# Mutating a nanobody against an excisionase-family DNA-binding protein

The target is a DNA-binding domain protein of the excisionase family from Caldicellulosiruptor, and the sequence used here may cover just one domain of it. The binder is a nanobody (VHH). Every structure and binding effect described here is inferred by computation, and none has been observed in an experiment.

Target sequence: MEIINLQKQREKIKRATYSIEEVAKLLGVSYKLASKLVHSKGFPKIQIGRRILIPKDLFWEWLKNNPEIKI

Starting nanobody: QVQLQESGGGLVQAGGSLRLSCAASGRSLSNYNMGWFRQAPGKEREFVATVTASGSFTVYADFVKGRFTLSRDNAKNMVYLQMNSLKPEDTAVYYCGAVRVGYGFDIDSEENYWGQGTQVTVSS

In silico complex, binder last:
Amino acid sequence: MEIINLQKQREKIKRATYSIEEVAKLLGVSYKLASKLVHSKGFPKIQIGRRILIPKDLFWEWLKNNPEIKI
Amino acid sequence: QVQLQESGGGLVQAGGSLRLSCAASGRSLSNYNMGWFRQAPGKEREFVATVTASGSFTVYADFVKGRFTLSRDNAKNMVYLQMNSLKPEDTAVYYCGAVRVGYGFDIDSEENYWGQGTQVTVSS
Repeated sequence: MEIINLQKQREKIKRATYSIEEVAKLLGVSYKLASKLVHSKGFPKIQIGRRILIPKDLFWEWLKNNPEIKI
Repeated sequence: QVQLQESGGGLVQAGGSLRLSCAASGRSLSNYNMGWFRQAPGKEREFVATVTASGSFTVYADFVKGRFTLSRDNAKNMVYLQMNSLKPEDTAVYYCGAVRVGYGFDIDSEENYWGQGTQVTVSS
């Protein structure tokens, strides 16, 4: 029961967030450039352990307010 | 499967302008994120700008500082880089690149398509 609940919670997080690699692919940039963007001030991110995750809804909202990105 | 051909390069004096074009054939660009990269002699290829397949979001390298404008015309299968206020340090071979949505330029190199490049030379 506890193992199954943890799996469901992890799956929910995966559906709700992008990785840096996924951001790179969505923007059509390299991983290095996407990482630079994600680590910049004011970019929506959360840290879970050693991972940086990007909430999908906050990412798209940020993009709408920043249609020309400078990195 | 996607073939890219750049044009519009040449010799221009500092402060001048050039417009680079990238014509695609083989497939529609509508499912591709498109970009411009450049390489000066003895240096690694450098990111200049990309635009998403929809055309809604554009990313520029910091050194661009509003001097270049990237646009795309999916109906004509064309991508353009308008370069204004050119500086001698902009001298390089400029490459048009394409990557299918869902893939990354340096992540999935086998899904990247590149043109042959067009030389831009900016004299002082």

Residues are numbered sequentially along each chain, without an antibody numbering scheme.

The starting design sits across two stretches of the target. The first runs from a helix through a short loop into the next helix, roughly Glu21 to Leu33. Here the nanobody's CDR1 residue Asn33 hydrogen-bonds to the backbone of target Lys25 and rests on Gly28. From CDR3, Phe105 also covers Gly28, Asp106 meets Ser30 and bonds to the Tyr31 backbone, Ile107 lies against Glu21, Lys25 and Tyr31, and Asp108 forms a salt bridge with Lys25. The nanobody's Thr50 touches target Gly28 and Val29, its Thr52 touches Leu27, and its framework Phe47 touches Leu33.

The second stretch is the target's C-terminal end. The nanobody's Thr58, Tyr60 and Asp62 pair backbone to backbone with target Pro67, Ile69 and Ile71. Alongside them, Phe57 leans on target Trp60 and Leu63, and Val59 sits among Val29, Ile69 and Ile71.

Each step mutates the nanobody and is judged against the parent sequence, meaning the best design up to that point.

## Step 1: Asn33→Leu and Ser56→Ile

Asn33→Leu in CDR1, together with Ser56→Ile in CDR2, gives a large predicted loss. The variant cannot be placed on the target with confidence. In the parent sequence, Asn33 hydrogen-bonds to the backbone of target Lys25, which a leucine side chain cannot do, while Ser56 only grazes target Pro67. The missing bond is a plausible cause, but this step cannot separate the mutations. Neither is kept.

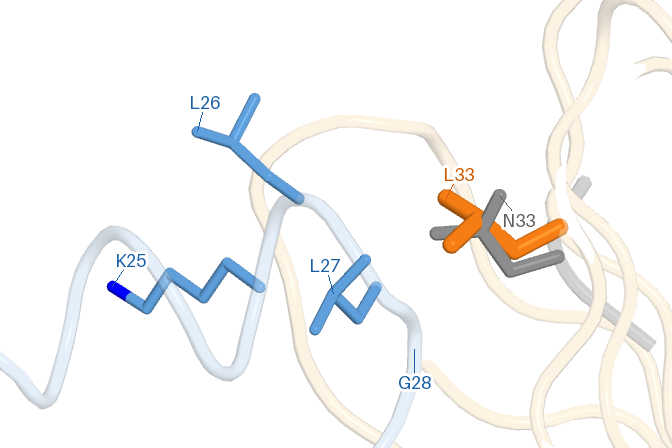
Asn33→Leu near target Lys25, Leu27 and Gly28, with the old side chain in gray, the new one in orange and the target's residues in blue. Only one of the repeated predictions is pictured each time, with dashes for its possible hydrogen bonds; some don't hold up in repeat predictions, and the text doesn't count them.

## Step 2: Phe57→Thr

Phe57→Thr in CDR2 brings a predicted gain. The phenylalanine ring lies against target Trp60 and Leu63, whereas the much smaller threonine meets Leu27 and Ile69. Nearby, the nanobody's Thr50 loosens its contact with target Val29.

Threonine branches close to the backbone and suits extended chain, so it may sit comfortably beside the segment that pairs with the target's strand. Its methyl group also still finds nonpolar partners. The Thr57 variant becomes the parent sequence.

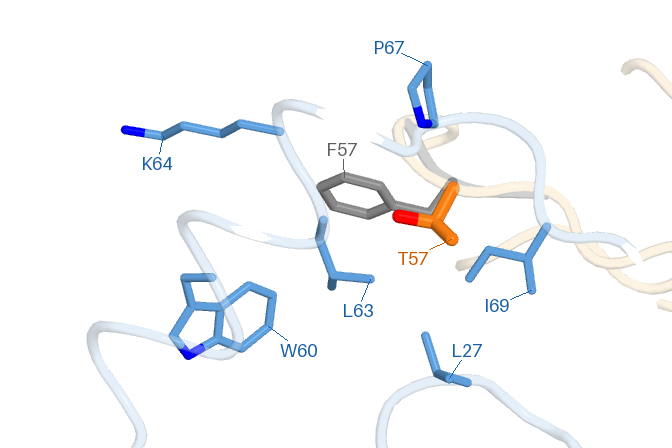
Phe57→Thr among target Leu27, Trp60, Leu63 and Ile69.

## Step 3: Gly102→Ala

With Gly102→Ala in CDR3, the predicted loss is large. Gly102 makes only marginal contact with target Lys25, yet adding a methyl group leaves no reliable model of the complex. Glycine can adopt backbone angles that other residues resist, so the loop may need it to hold its shape, or there may be no room for a side chain. Gly102 stays.

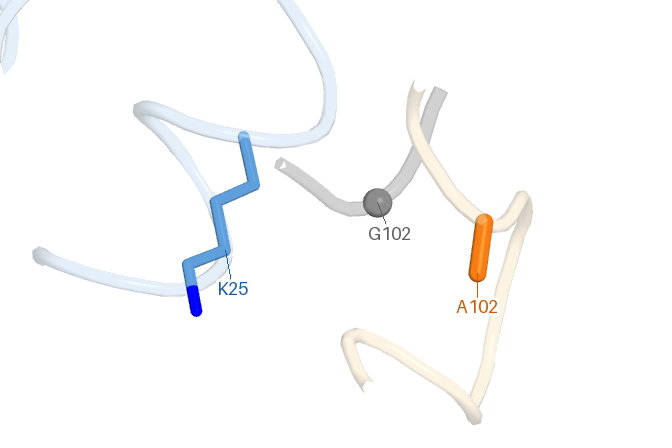
Gly102→Ala beside target Lys25, with the variant laid onto the parent's pose.

## Step 4: Val59→Trp

Val59→Trp in CDR2 leads to a large predicted loss. Valine nestles among target Val29, Ile69 and Ile71, bridging the short loop and the terminal strand. With tryptophan, the binding arrangement becomes uncertain. The bulky indole probably overfills this nonpolar space and could push apart the paired backbones on either side of it. The mutation is dropped.

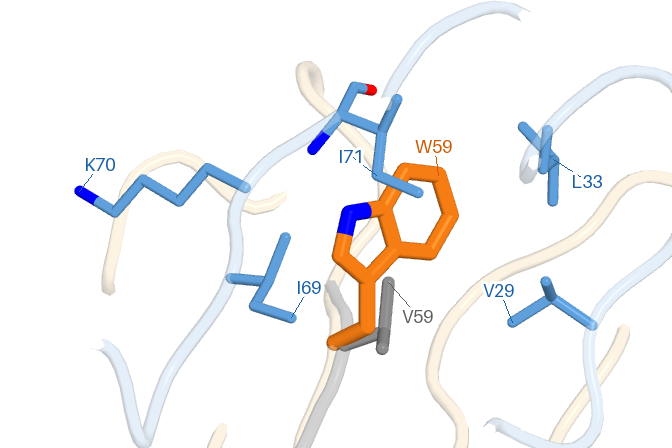
Val59→Trp near target Val29, Ile69 and Ile71, superimposed on the parent's pose.

## Step 5: Thr50→Asp

A large predicted loss follows Thr50→Asp in CDR2. Threonine lightly brushes target Leu27, Gly28 and Val29, and the aspartate variant finds no convincing pose. That patch offers nonpolar side chains and backbone, with no positive charge. A carboxylate placed there would likely give up water and get little in return. Thr50 is retained.

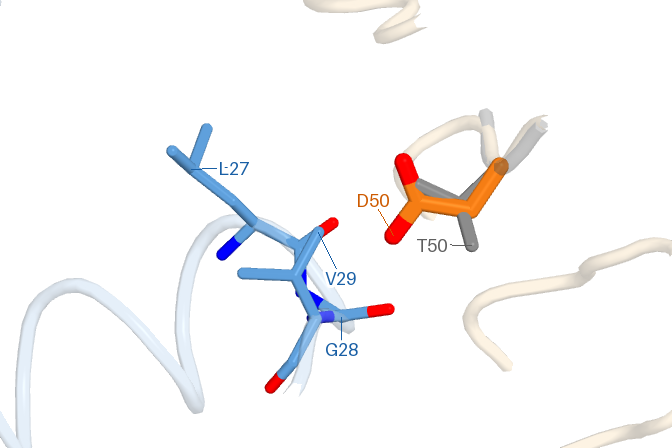
Thr50→Asp facing target Leu27, Gly28 and Val29, overlaid on the parent's pose.

## Step 6: Ser56→Gly and Ile107→Tyr

Ser56→Gly in CDR2 and Ile107→Tyr in CDR3 together leave predicted binding about level. Position 56 skims target Pro67 as either serine or glycine. Tyrosine keeps the isoleucine's contacts with target Glu21 and Lys25 and also reaches Tyr31, but the wider coverage brings no net benefit. Both positions may be tolerant, or their effects may cancel. The parent sequence is unchanged.

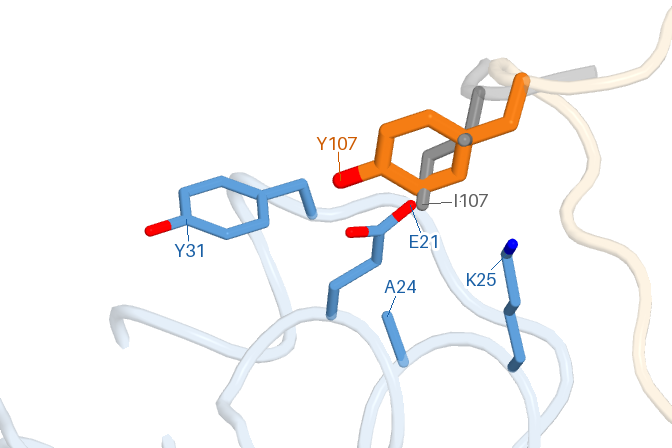
Ile107→Tyr alongside target Glu21, Lys25 and Tyr31.

## Step 7: Thr50→Glu

Thr50→Glu produces a large predicted loss. As with aspartate, a light touch on target Leu27, Gly28 and Val29 gives way to a complex that cannot be modelled with confidence. The longer side chain does not rescue the acid, which suggests that negative charge is unwelcome against this loop at either length. The mutation is set aside.

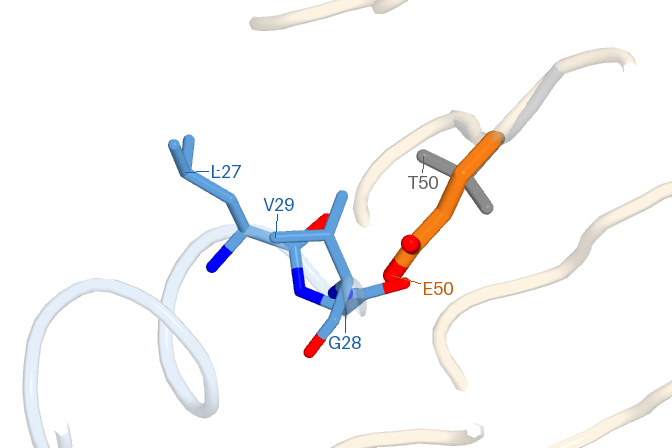
Thr50→Glu by target Leu27, Gly28 and Val29, laid onto the parent's pose.

## Step 8: Asn33→Leu

On its own, Asn33→Leu gives a predicted loss. Leucine trades the hydrogen bond to the target's Lys25 backbone and the contact with Gly28 for a contact with Leu27. Its neighbours adjust: Thr50 now bonds to the backbone of target Leu27 and Val59 touches that residue, while Thr52 loses it. The nanobody's Asp106 also loses its bond to the target's Tyr31 backbone.

A small polar side chain seems better matched to the exposed backbone at this helix end. The loss is milder than in step 1, but the parent differs too, so Ile56 cannot be blamed for the difference. Asn33 stays.

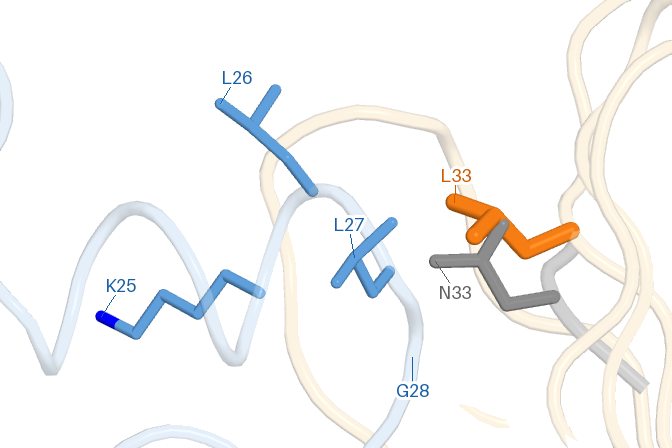
Asn33→Leu next to target Lys25, Leu26, Leu27 and Gly28.

## Step 9: Asp106→Ser

For Asp106→Ser in CDR3, the result is a large predicted loss. Aspartate sits against target Ser30 and hydrogen-bonds to the backbone of Tyr31, and with serine no dependable pose emerges. Backbone NH groups at the start of a helix lack partners within it, making them a good match for a carboxylate. Serine, shorter and uncharged, probably cannot fill that role. Asp106 is kept.

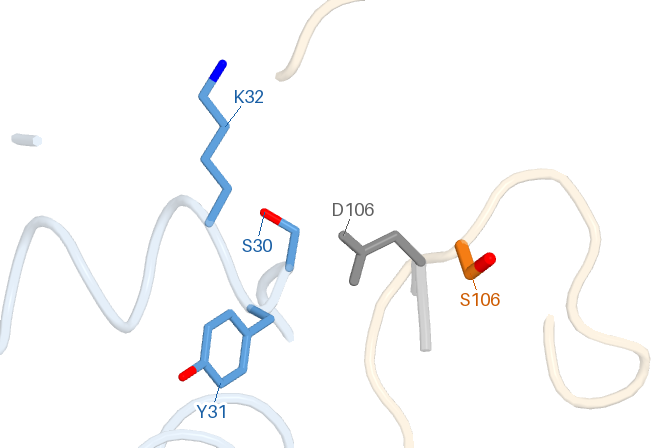
Asp106→Ser near target Ser30, Tyr31 and Lys32, superimposed on the parent's pose.

## Step 10: Gly102→Arg and Asp106→Gly

Combining Gly102→Arg and Asp106→Gly in CDR3 causes a large predicted loss. The variant has no well-supported position on the target. Arginine puts a long, positive side chain where glycine just reaches target Lys25, and glycine at 106 removes the group that bonds to the Tyr31 backbone. Both positions have already proved sensitive singly, so either mutation could be enough. Neither is carried forward.

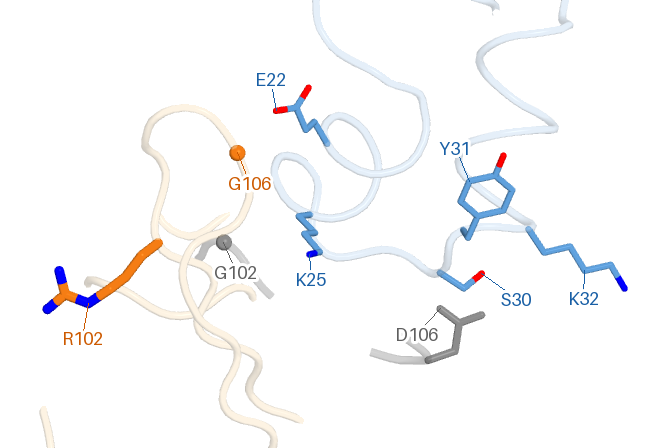
Gly102→Arg and Asp106→Gly near target Glu22, Lys25, Ser30 and Tyr31, overlaid on the parent's pose.

## Step 11: Gly102→Ser

Gly102→Ser comes out as a large predicted loss. Again, replacing a residue that hardly meets target Lys25 leaves the pose unresolved. A small polar side chain does no better than alanine's nonpolar one, which points to backbone shape or tight space as the likely constraint. The parent sequence keeps its glycine.

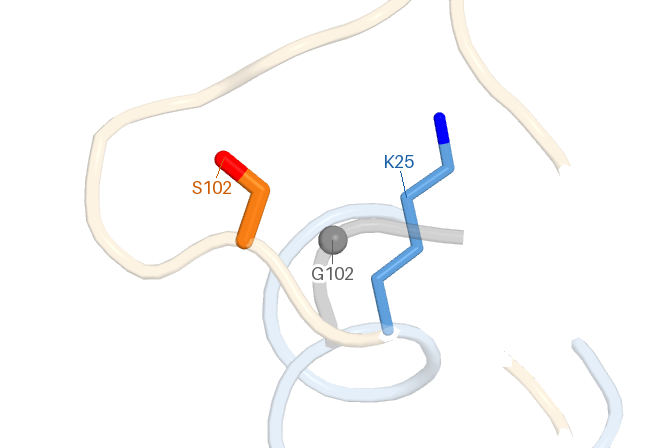
Gly102→Ser beside target Lys25, laid onto the parent's pose.

## Step 12: Thr57→Tyr and Thr58→Lys

Thr57→Tyr and Thr58→Lys, neighbours in CDR2, yield a predicted gain. Tyrosine gives up the threonine's contacts with target Leu27 and Ile69 and lies against Trp60, Leu63 and Pro67. It thus covers the patch that the original phenylalanine used, plus the proline. Lysine preserves the backbone pairing with target Pro67 and Ile69 and adds a contact with Glu68.

Aromatic rings sit well against proline, and a positive side chain suits a nearby glutamate, although no salt bridge is modelled. Either mutation or both could account for the gain. Both enter the parent sequence.

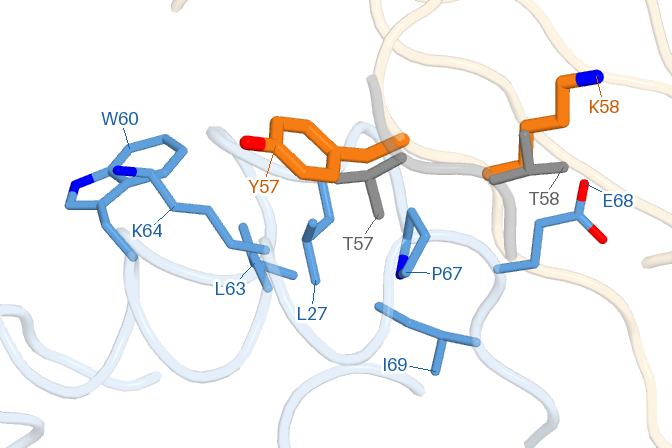
Thr57→Tyr and Thr58→Lys with target Trp60, Leu63, Pro67, Glu68 and Ile69.

## Step 13: Tyr57→Trp

Tyr57→Trp results in a large predicted loss. Tryptophan keeps the contacts with target Trp60, Leu63 and Pro67 and even adds a hydrogen bond to the Leu63 backbone, so the contacts do not explain the outcome. The larger ring system may fit only with strain. Tyr57 remains.

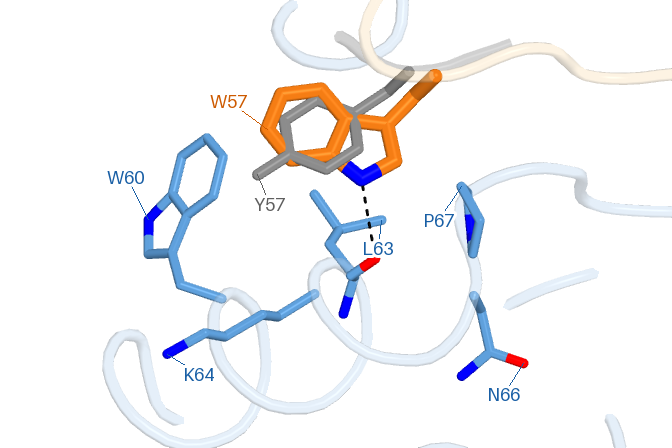
Tyr57→Trp against target Trp60, Leu63 and Pro67.

## Step 14: Gly104→Pro

From Gly104→Pro in CDR3 comes a predicted gain. Glycine only grazes target Lys25 and Val29, while the proline ring rests firmly on Lys25. The adjacent Phe105 now forms backbone-to-backbone hydrogen bonds with target Val29 and Ser30. Farther along the loop, Ile107 lets go of target Glu21 and Tyr31.

Proline restricts the backbone and may hold CDR3 in a shape that pairs with the target's loop. That pairing appears to be worth more than the contacts Ile107 gives up. Pro104 joins the parent sequence.

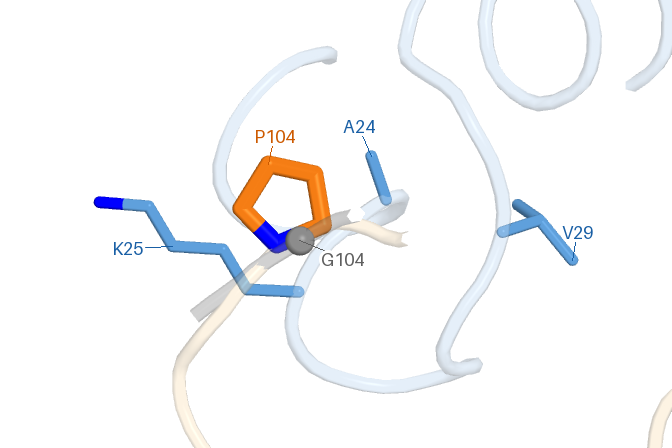
Gly104→Pro near target Ala24, Lys25 and Val29.

## Step 15: Lys58→Thr and Glu111→Tyr

Lys58→Thr in CDR2, paired with Glu111→Tyr in CDR3, gives a large predicted loss. Threonine maintains the backbone bonds to target Pro67 and Ile69 but loses the contact with Glu68. Position 111 has no lasting target contact as either residue. The pose shifts, and the nanobody's Asn33, Thr52 and Val59 part from target Gly28, Leu27 and Val29, respectively.

The result is consistent with a useful role for Lys58, but Tyr111 could also be disturbing CDR3 indirectly. Both mutations are discarded.

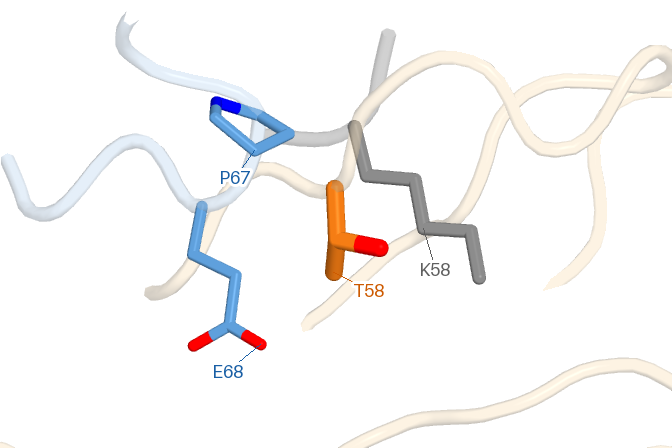
Lys58→Thr beside target Pro67 and Glu68.

## Step 16: Gly102→Pro

The outcome of Gly102→Pro is a large predicted loss. The faint contact with target Lys25 is replaced by a complex with no trustworthy pose. Although proline helps at 104, at 102 it fares like every other substitute tried. The loop seems to need a conformation or a close fit here that glycine allows, so Gly102 stays.

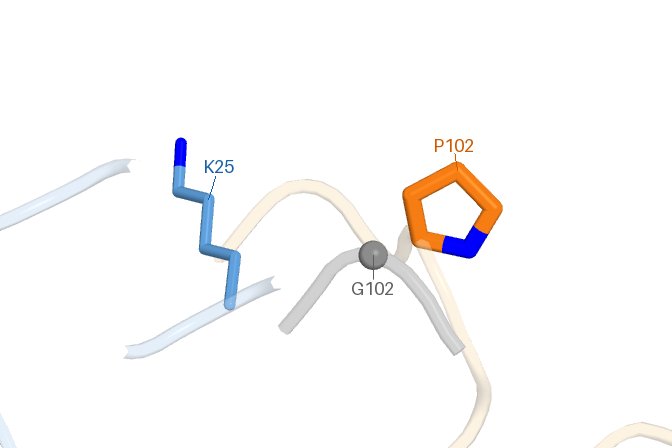
Gly102→Pro by target Lys25, superimposed on the parent's pose.

## Step 17: Thr52→Ile

Thr52→Ile in CDR2 makes no appreciable difference to predicted binding. Both side chains are branched near the backbone and lie against target Leu27, and in the variant the nanobody's Pro104 also touches target Ala24. The threonine hydroxyl seems dispensable, but extra nonpolar bulk earns nothing clear. The parent sequence retains Thr52.

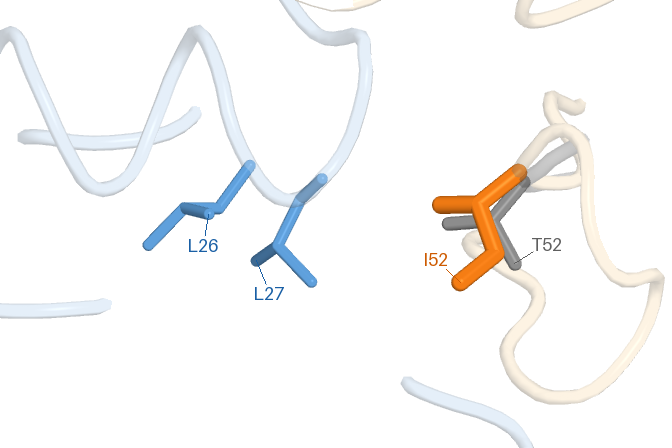
Thr52→Ile next to target Leu26 and Leu27.

## Step 18: Ser56→Leu

After Ser56→Leu in CDR2, predicted binding is essentially unchanged. Leucine, like serine, comes only into glancing contact with target Pro67. The position appears to lie at the rim of the interface, where a larger side chain has little to grip. The mutation is not adopted.

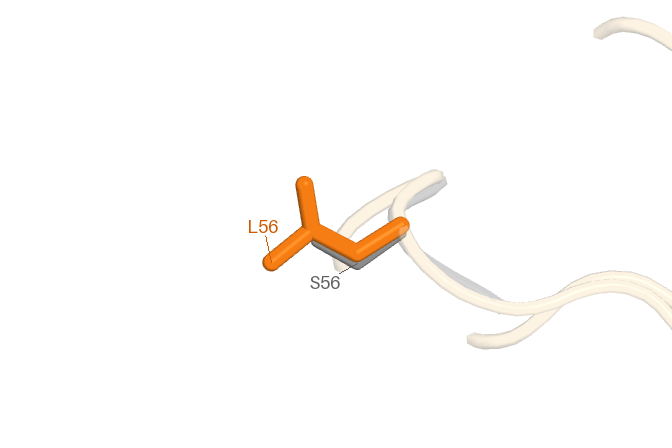
Close-up of Ser56→Leu, with no target residue near enough to be drawn.

## The best design

The best design is the one made in step 14. It differs from the start by Phe57→Tyr, Thr58→Lys and Gly104→Pro, and it shows a large predicted gain over the starting nanobody, with a confidently modelled interface.

Final nanobody: QVQLQESGGGLVQAGGSLRLSCAASGRSLSNYNMGWFRQAPGKEREFVATVTASGSYKVYADFVKGRFTLSRDNAKNMVYLQMNSLKPEDTAVYYCGAVRVGYPFDIDSEENYWGQGTQVTVSS

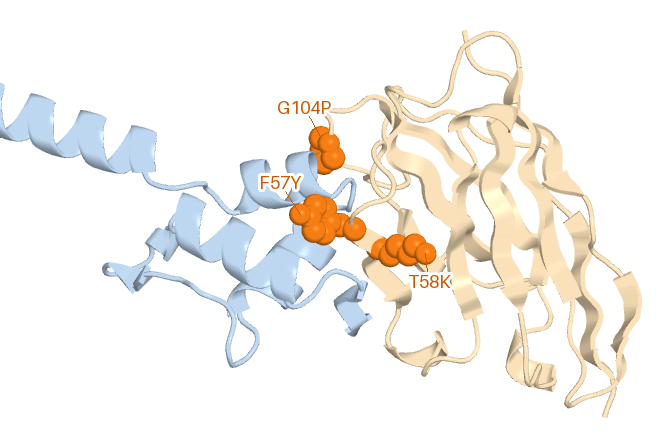
The whole final complex, with the target in pale blue, the nanobody in pale orange and the side chains that differ from the start as orange spheres.

## What this target wants from a binder

The predictions favor a binder that pairs with the target's backbone in two places and fills the nonpolar surface between them. Along the terminal strand, nanobody positions 58, 60 and 62 supply backbone hydrogen bonds to target Pro67, Ile69 and Ile71. Position 59 suits a compact hydrophobic residue such as valine, seated among target Val29, Ile69 and Ile71. Tyrosine at 57 over target Trp60, Leu63 and Pro67, with lysine at 58 beside Glu68, is the best combination tried, though their separate shares are unresolved.

At the target's Lys25 to Tyr31 stretch, the predictions favor glycine at nanobody position 102 and proline at 104, with Phe105 covering target Gly28 and Val29 and pairing with the Val29 and Ser30 backbone. Aspartate is preferred at 106, where it meets the backbone of target Tyr31. Asparagine is preferred to leucine at 33, even though only its contact with target Gly28 persists in the final model. Phe47 and Thr52 add contacts with target Leu33 and Leu27.

The predictions argue against acids at nanobody position 50, tryptophan at 57 or 59, and replacing Gly102 or Asp106. Positions 52 and 56, and perhaps 107, look more tolerant, but added bulk there brings no predicted gain.